Recognition of IscA by a nanobody

IscA is an iron-binding protein involved in the assembly of iron-sulfur clusters. The site considered here consists of a short helix and the strands and loops around it.

Target sequence: MAISMTEAAAQHVRRSLDGRGKGDGIRLGVRTTGCSGLAYVLEFVDEISEDDQVFESHGEKVIIDPKSLAYLDGTELDFVKEGLNEGFKFNNPNVRGECGCGESFNV

Starting nanobody: QVQLQESGGGLVQAGGSLRLSCAGSGRISDDFALAWFRQAPGKEREFVSSIGWGGRGAVYRDSVKGRFTIARDNAANAVYLQMNSLKPEDTAVYYCAALSLDDSEDYWGQGTQVTVSS

In silico complex, binder last:
């Protein structure tokens, strides 16, 4: 059972938490979409719950809710810059396809 | 609405095996992840294993990987946990859960006691 971040992602998370002034890490989850697929959810975490699974990469924590684990196992969270755009990228080995909108995936 | 009922717990000697079953009273829809948790006396509840709706992506806590196998049977409306090479530290109440990815309510069973004697 393994979830990880690249160094680039960890540095971005660190900068965000520092600017925010609080937080224990970043939560990675999934939710259902109207496209009949899954979408990633990212949020900063102030409090880690009893059932949460915690993974560390490069000194930063990724927190996973049990309901999301089976869909995210083996995922690497990256942060990429493409021209003037930047954002998180999800390298998820469970993905079988993506919605045409680019915000949803299937497993 | 789904009601979950665990069965298959009991007393077993170390090195032995048990198969836990969890049956739903209504259809467990494909957008639930099915999971097993356990709680030993005086300890916090802990994740054991989960499986997604396609029957793929089975996940195990490290301490049970290679010994426990989760299986989902959507036709039987059930999830199973095959527990082999049991150790005294596996002694706990085992809970089945159906965990929704949306804002729908999660469902939990009442638990089944597993006791592993040395």
């Amino acid at each position: 059972m393994a979830i990880s971040m690249t160094e680039a992602a960890a540095q971005h998370v660190r900068r965000s938490l520092d600017g925010r002034g609080k937080g224990d890490g970043i939560r990675l989850g999934v939710r259902t979409t109207g496209c009949s697929g899954l979408a990633y959810v990212l949020e900063f975490v102030d409090e880690i719950s009893e059932d949460d699974q915690v993974f560390e990469s490069h000194g930063e924590k990724v927190i996973i809710d049990p309901k999301s684990l089976a869909y995210l196992d083996g995922t690497e969270l990256d942060f990429v810059k493409e021209g003037l755009n930047e954002g998180f990228k999800f390298n998820n080995p469970n993905v079988r396809g993506e919605c045409g909108c680019g915000e949803s995936f299937n497993v | 609405q789904v009601q979950l009922q665990e069965s298959g717990g009991g007393l077993v000697q170390a090195g032995g095996s048990l198969r836990l079953s969890c049956a739903g009273s209504g259809r467990i829809s494909d957008d639930f992840a099915l999971a097993w948790f356990r709680q030993a006396p005086g300890k916090e509840r802990e994740f054991v294993s989960s499986i997604g709706w396609g029957g793929r992506g089975a996940v195990y806590r490290d301490s049970v990987k290679g010994r426990f196998t989760i299986a989902r049977d959507n036709a039987a409306n059930a999830v199973y946990l095959q527990m082999n090479s049991l150790k005294p530290e596996d002694t706990a109440v085992y809970y089945c859960a159906a965990l929704s990815l949306d804002d729908s309510e999660d469902y939990w069973g009442q638990g089944t006691q597993v006791t592993v004697s040395s």

Numbering is sequential along each chain, not an antibody scheme. All structures and outcomes are predictions of the interface, untested by experiment.

The target helix runs from Pro66 to Tyr71. The nanobody's CDR3 loop lays Leu99 against target Pro66 and Lys67, and Leu101 among target Val30, Thr32, Lys67 and Tyr71. Its CDR2 meets the helix's far end, while framework Phe37, Arg45 and Phe47 engage target Pro66, Asp51 and Leu69, respectively. Each step alters the nanobody and is compared with the best design so far, which only an improvement replaces.

The first step is S50M, and the modelled interface deteriorates. Ser50 in CDR2 only grazes target Leu69 and Ala70, and with methionine there is no reliable binding pose. The longer side chain may lack room beneath the helix.

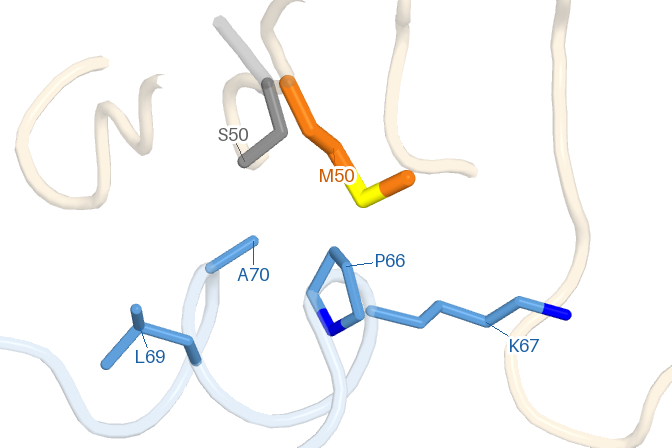
S50M near target Leu69 and Ala70, with the old side chain gray, the new one orange and target residues blue. In every panel, a dashed line is a polar contact in that particular model; the text goes by what most predictions agree on, which may be fewer bonds.

A33Y/I51M/L99D/S100Q also has a negative predicted effect, leaving the pose uncertain. It puts a large ring where the binder's Ala33 meets target Tyr71, and a charge where Leu99 covers target Pro66 and Lys67. Either could be costly, but the changes cannot be separated.

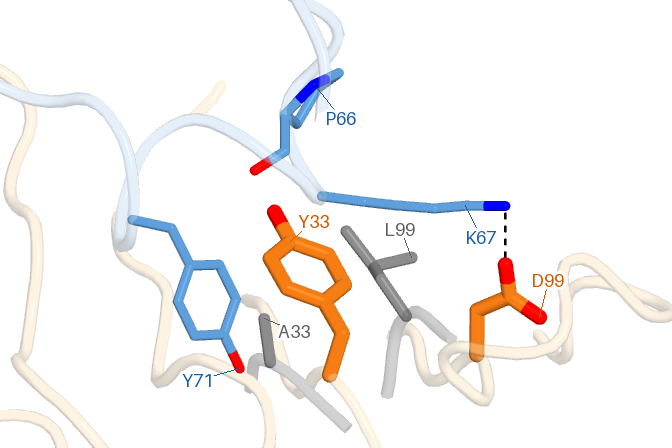
A33Y and L99D with target Pro66, Lys67 and Tyr71.

With F32Y/G52A/L99M, the modelled interface improves, and all three changes are kept. The binder's Ala52 rests against target Tyr71, which glycine hardly reached, and Met99 preserves the nonpolar contact with target Pro66 and Lys67. Its Tyr32 has no persistent partner, while Phe47 now reaches target Met1. The added methyl at 52 is a plausible contributor, though untested alone.

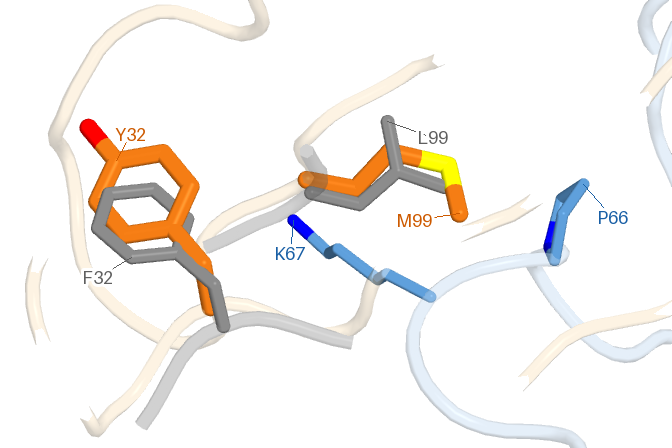
L99M and F32Y with target Pro66 and Lys67.

L101Y scores far below this new best design. Leu101 fits among target Val30, Thr32, Lys67 and Tyr71, whereas the tyrosine variant finds no dependable pose. A rigid ring with a polar tip probably suits this largely nonpolar pocket poorly.

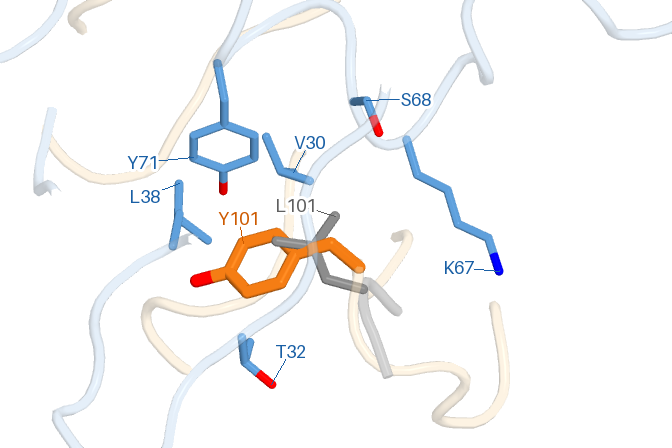
L101Y among target Val30, Thr32, Leu38, Lys67 and Tyr71.

D102H is computed to be unfavorable. The binder's Asp102 brushes target Thr32 and Lys67, and histidine brushes only Thr32. Losing a negative charge near the lysine may matter, although such faint contacts explain little.

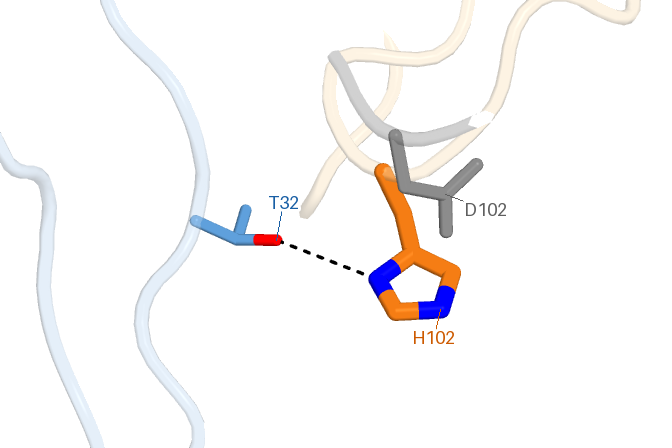
D102H beside target Thr32.

After A33T/A52L/R56G/D106Y, the modelled interaction gets much weaker and the pose is unresolved. Leucine could crowd target Tyr71 where the binder's Ala52 sat, but this step alone cannot identify the cause.

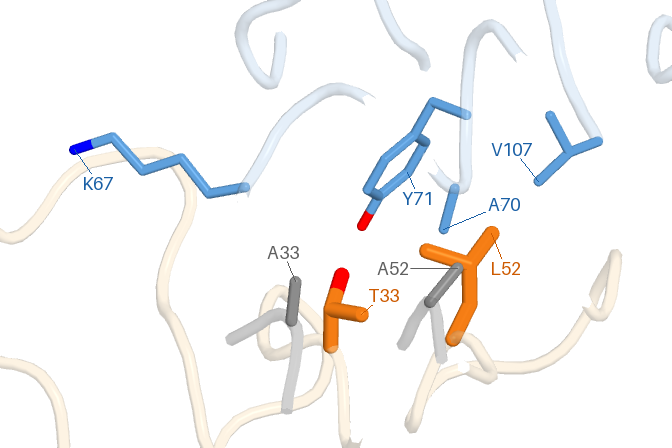
A52L and A33T near target Lys67, Ala70 and Tyr71.

D106Y by itself has a positive predicted effect and is carried forward. The binder's Asp106 had no lasting contact, while tyrosine hydrogen-bonds to target Asp65 and lies against Pro66 and Lys67. Its ring offers a nonpolar face and holds a donor out to the carboxylate. Elsewhere, the binder's Asp102 gains a hydrogen bond to target Thr32, and Arg45 a salt bridge to target Glu50. The preceding failure therefore seems to involve the other three changes.

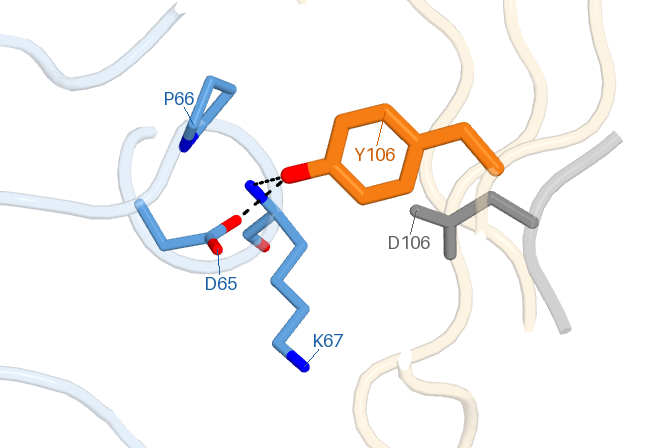
D106Y with target Asp65, Pro66 and Lys67.

R56P/D102E/S104Q/Y106I scores below the best design so far. In the binder, Pro56 removes a positive charge near target Arg96 and touches Val107, Glu102 keeps the bond to target Thr32, and Gln104 remains marginal. Ile106, however, loses the tyrosine's contacts, the likeliest reason for the decline.

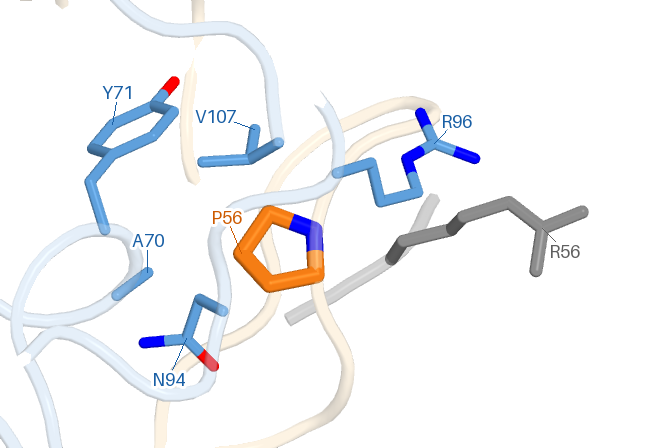
R56P near target Asn94, Arg96 and Val107.

The predicted effect of A52S/V59R/D102S/D103Y is strongly negative, with no settled pose. The binder's Val59 lay against target Met1, Leu69, Ala70 and Asp73, a mostly nonpolar patch that may not accept arginine. The other changes disturb contacts with target Tyr71, Thr32 and Lys67, so the blame may be shared.

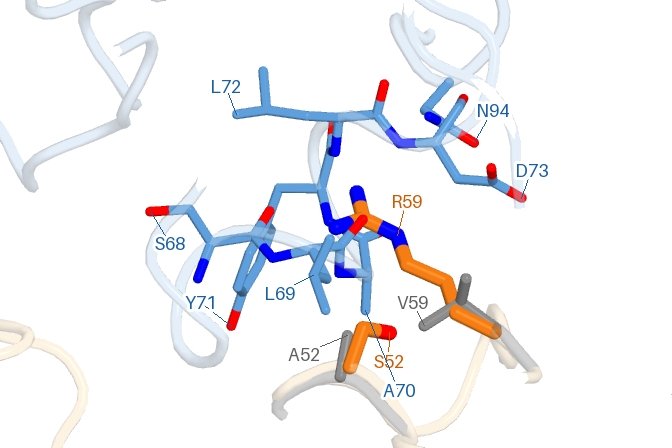
V59R and A52S near target Leu69, Ala70, Tyr71 and Asp73, with the variant laid onto the earlier pose.

Under S100K/L101F/D102T/D103N, the modelled interface deteriorates sharply and no convincing pose remains. A ring again replaces Leu101, and the loop loses two acids and gains a lysine beside target Lys67. Both shape and charge could be responsible.

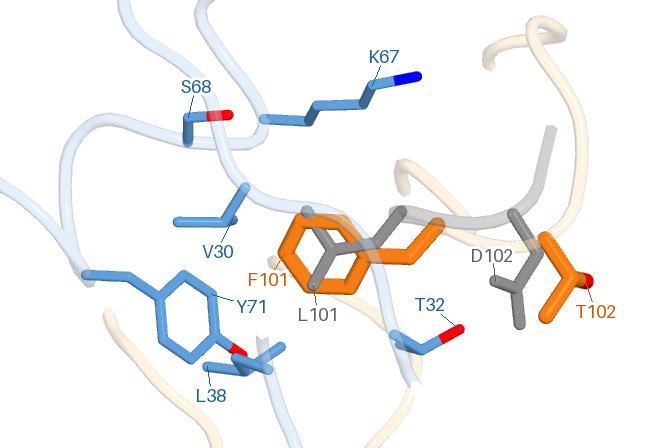
L101F and D102T with target Val30, Thr32, Lys67 and Tyr71.

Y106Q is computed to be highly unfavorable, and the pose becomes indeterminate. Glutamine can donate a hydrogen bond, but it lacks the reach and flat face that tyrosine presents to target Asp65 and Pro66. Polarity alone appears insufficient.

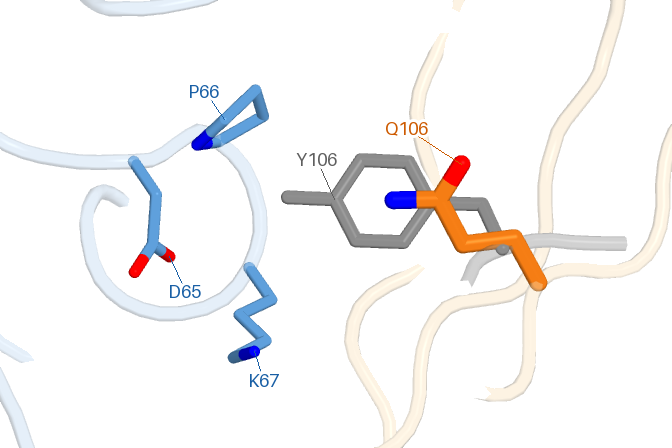
Y106Q beside target Asp65, Pro66 and Lys67.

S50P/V59T/L101G/Y106D scores far below the best design so far, again without a trustworthy pose. It empties the pocket filled by the binder's Leu101 and gives up Tyr106, either of which might outweigh the CDR2 changes.

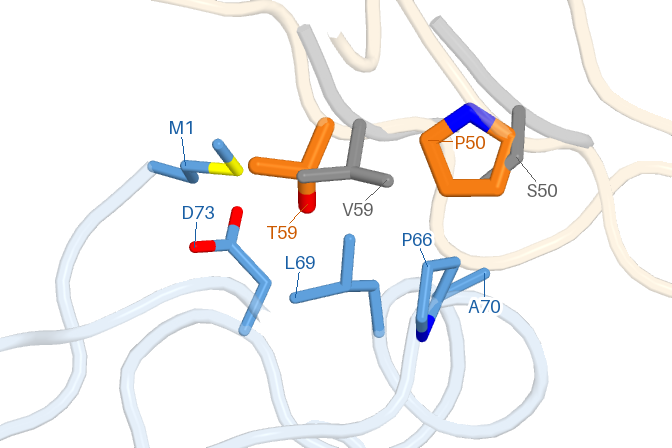
V59T and S50P near target Leu69, Ala70 and Asp73, with the variant laid onto the earlier pose.

With L101F alone, the modelled interaction gets much weaker. Phenylalanine still meets target Val30, Lys67 and Tyr71, but exchanges Thr32 for Leu38. The binder's Arg45 loses its bridge to target Glu50, and Tyr106 its contact with target Lys67. Since this ring has no hydroxyl, bulk or shape probably accounts for much of the earlier tyrosine result too.

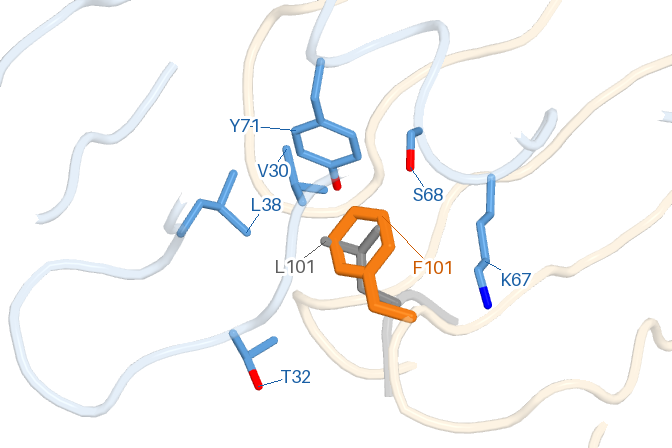
L101F among target Val30, Thr32, Leu38, Lys67 and Tyr71.

A33T/R56G/G57R/S104D is computed to be favorable and becomes the best design so far. The binder's Thr33 hydrogen-bonds to the backbone of target Lys67, and Asp104 forms a salt bridge with that lysine, which Tyr106 no longer lies against. Gly56 removes the like charge near target Arg96, while Arg57 hydrogen-bonds to target Asn94. No one change can be credited. Their tolerance of A33T and R56G does, however, cast suspicion on A52L in the earlier combination.

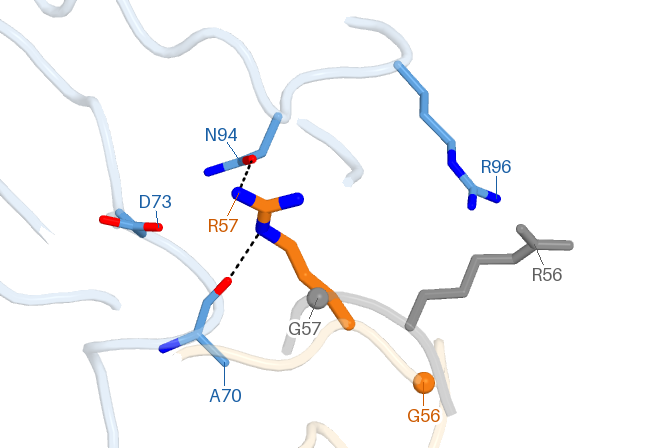
G57R and R56G near target Asn94 and Arg96.

For T33P/V59F/S100A, the predicted effect is strongly negative. The binder's Pro33 cannot donate threonine's hydrogen bond, although Ala100 makes a backbone bond to target Lys67. Phe59 leaves target Ala70 and reaches Ala2 and Gln53. The nanobody shifts, separating its Phe37 from target Pro66 and Asp51 and breaking the Arg45 bridge to Asp51. The new contacts apparently fail to compensate.

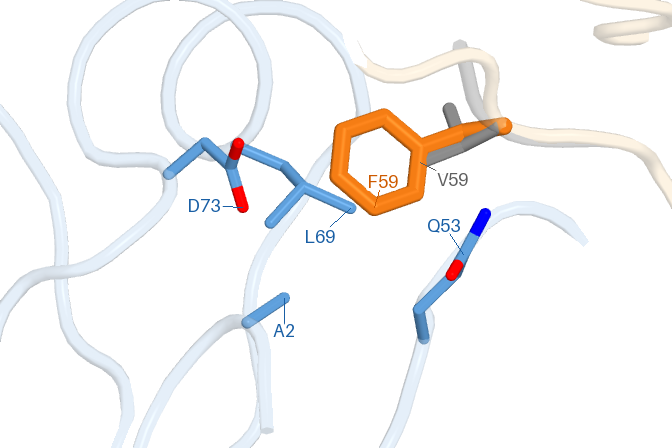
V59F with target Ala2, Gln53, Leu69 and Asp73, with the old binder laid onto the new pose.

L101A makes the modelled interaction weaker. The binder's Ala101 forms a backbone hydrogen bond with target Lys67, and Asp31 gains one with target Tyr71, but leucine's side-chain contacts vanish. The pocket seems to penalize underfilling, though less than it penalizes a ring.

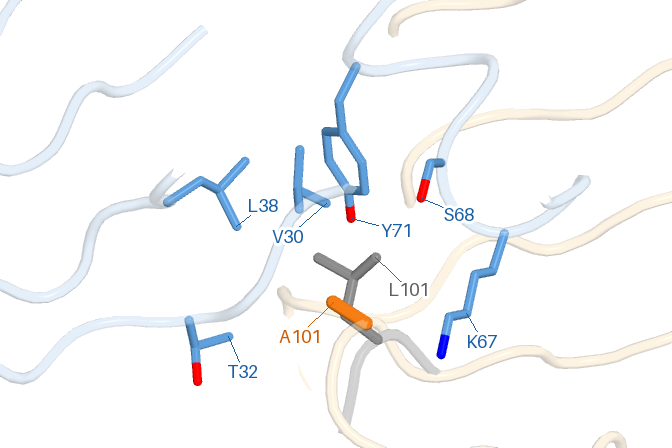
L101A among target Val30, Thr32, Lys67 and Tyr71.

The modelled interface deteriorates greatly with D30S/V59I/M99R/D102S, and no clear pose emerges. Arginine at binder position 99 would bring a positive charge against target Lys67, and serine replaces the carboxylate bonded to target Thr32. The modest V59I change cannot be judged in this company.

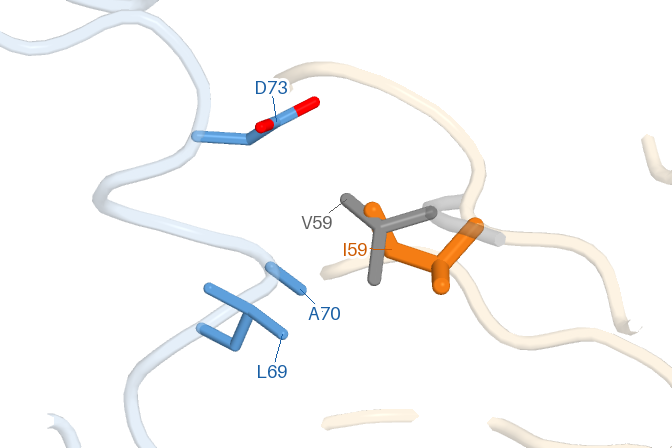
V59I beside target Leu69, Ala70 and Asp73.

M99Q/L101V/D102L/Y106R is computed to be very unfavorable, likewise leaving the placement in doubt. All four changes replace CDR3 residues that touch the target. They shorten the pocket residue, remove the partner of target Thr32 and add positive charge near target Lys67, so several explanations fit.

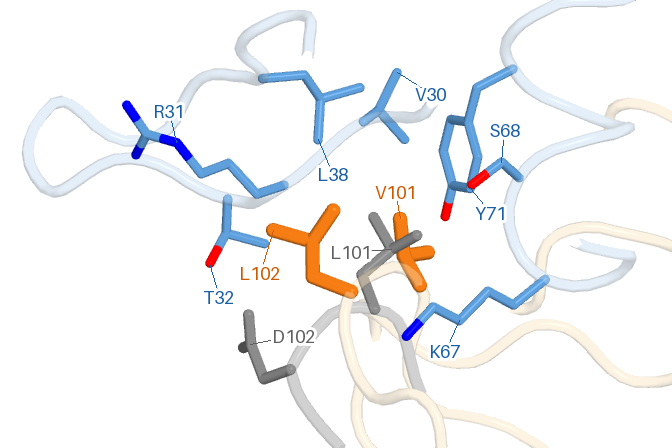
L101V and D102L near target Val30, Thr32, Lys67 and Tyr71, with the variant laid onto the earlier pose.

S29D/A52I/D103S/E105D scores above the best design so far and is retained. The binder's Ile52 covers target Ala70 as well as Tyr71, and Ser103 keeps the backbone bond to target Lys67. Asp29 and Asp105 make no regular contact. In CDR1, Asp31 gains contact with target Thr32 and a backbone bond to target Tyr71, which Thr33 also now leans on. Fuller packing at 52 is a reasonable, unisolated explanation. If leucine was at fault earlier, its branching or different neighbors may have mattered more than its size.

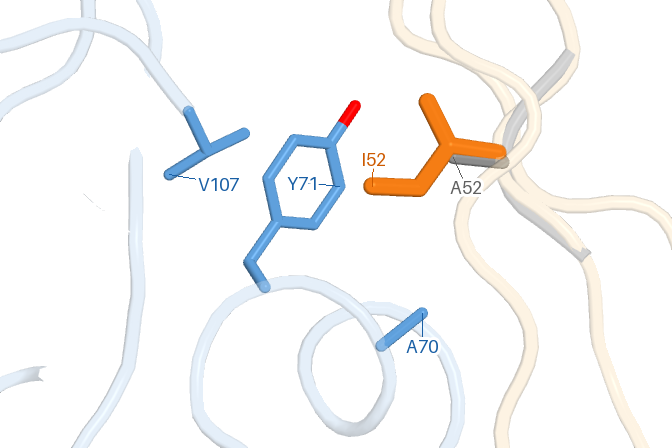
A52I with target Ala70, Tyr71 and Val107.

This design is the best overall, with a confidently predicted interface that scores far above the starting one.

Final nanobody: QVQLQESGGGLVQAGGSLRLSCAGSGRIDDDYTLAWFRQAPGKEREFVSSIIWGGGRAVYRDSVKGRFTIARDNAANAVYLQMNSLKPEDTAVYYCAAMSLDSDDYYWGQGTQVTVSS

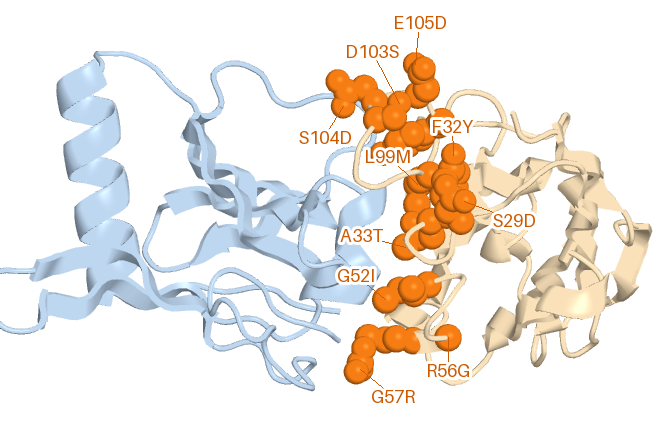
The final complex, with the target pale blue, the binder pale orange and side chains differing from the start as orange spheres.

The predictions favor a binder that surrounds the target helix with fitted nonpolar side chains. The clearest preferences are leucine at 101, in the pocket between target Val30, Thr32, Lys67 and Tyr71, and tyrosine at 106, bonded to target Asp65. Evidence from combined changes supports isoleucine at 52, valine at 59 and methionine or leucine at 99. The unchanged framework residues Phe37, Phe47 and Arg45 hold the adjoining surface.

Polar partners complete the modelled interface: the binder's Thr33 and Asp104 for target Lys67, Asp102 for target Thr32, and Arg57 for target Asn94. The predictions disfavor a ring or alanine at 101, glutamine at 106, methionine at 50 and histidine at 102. More tentatively, they argue against large residues at 59 and added positive charge near target Lys67.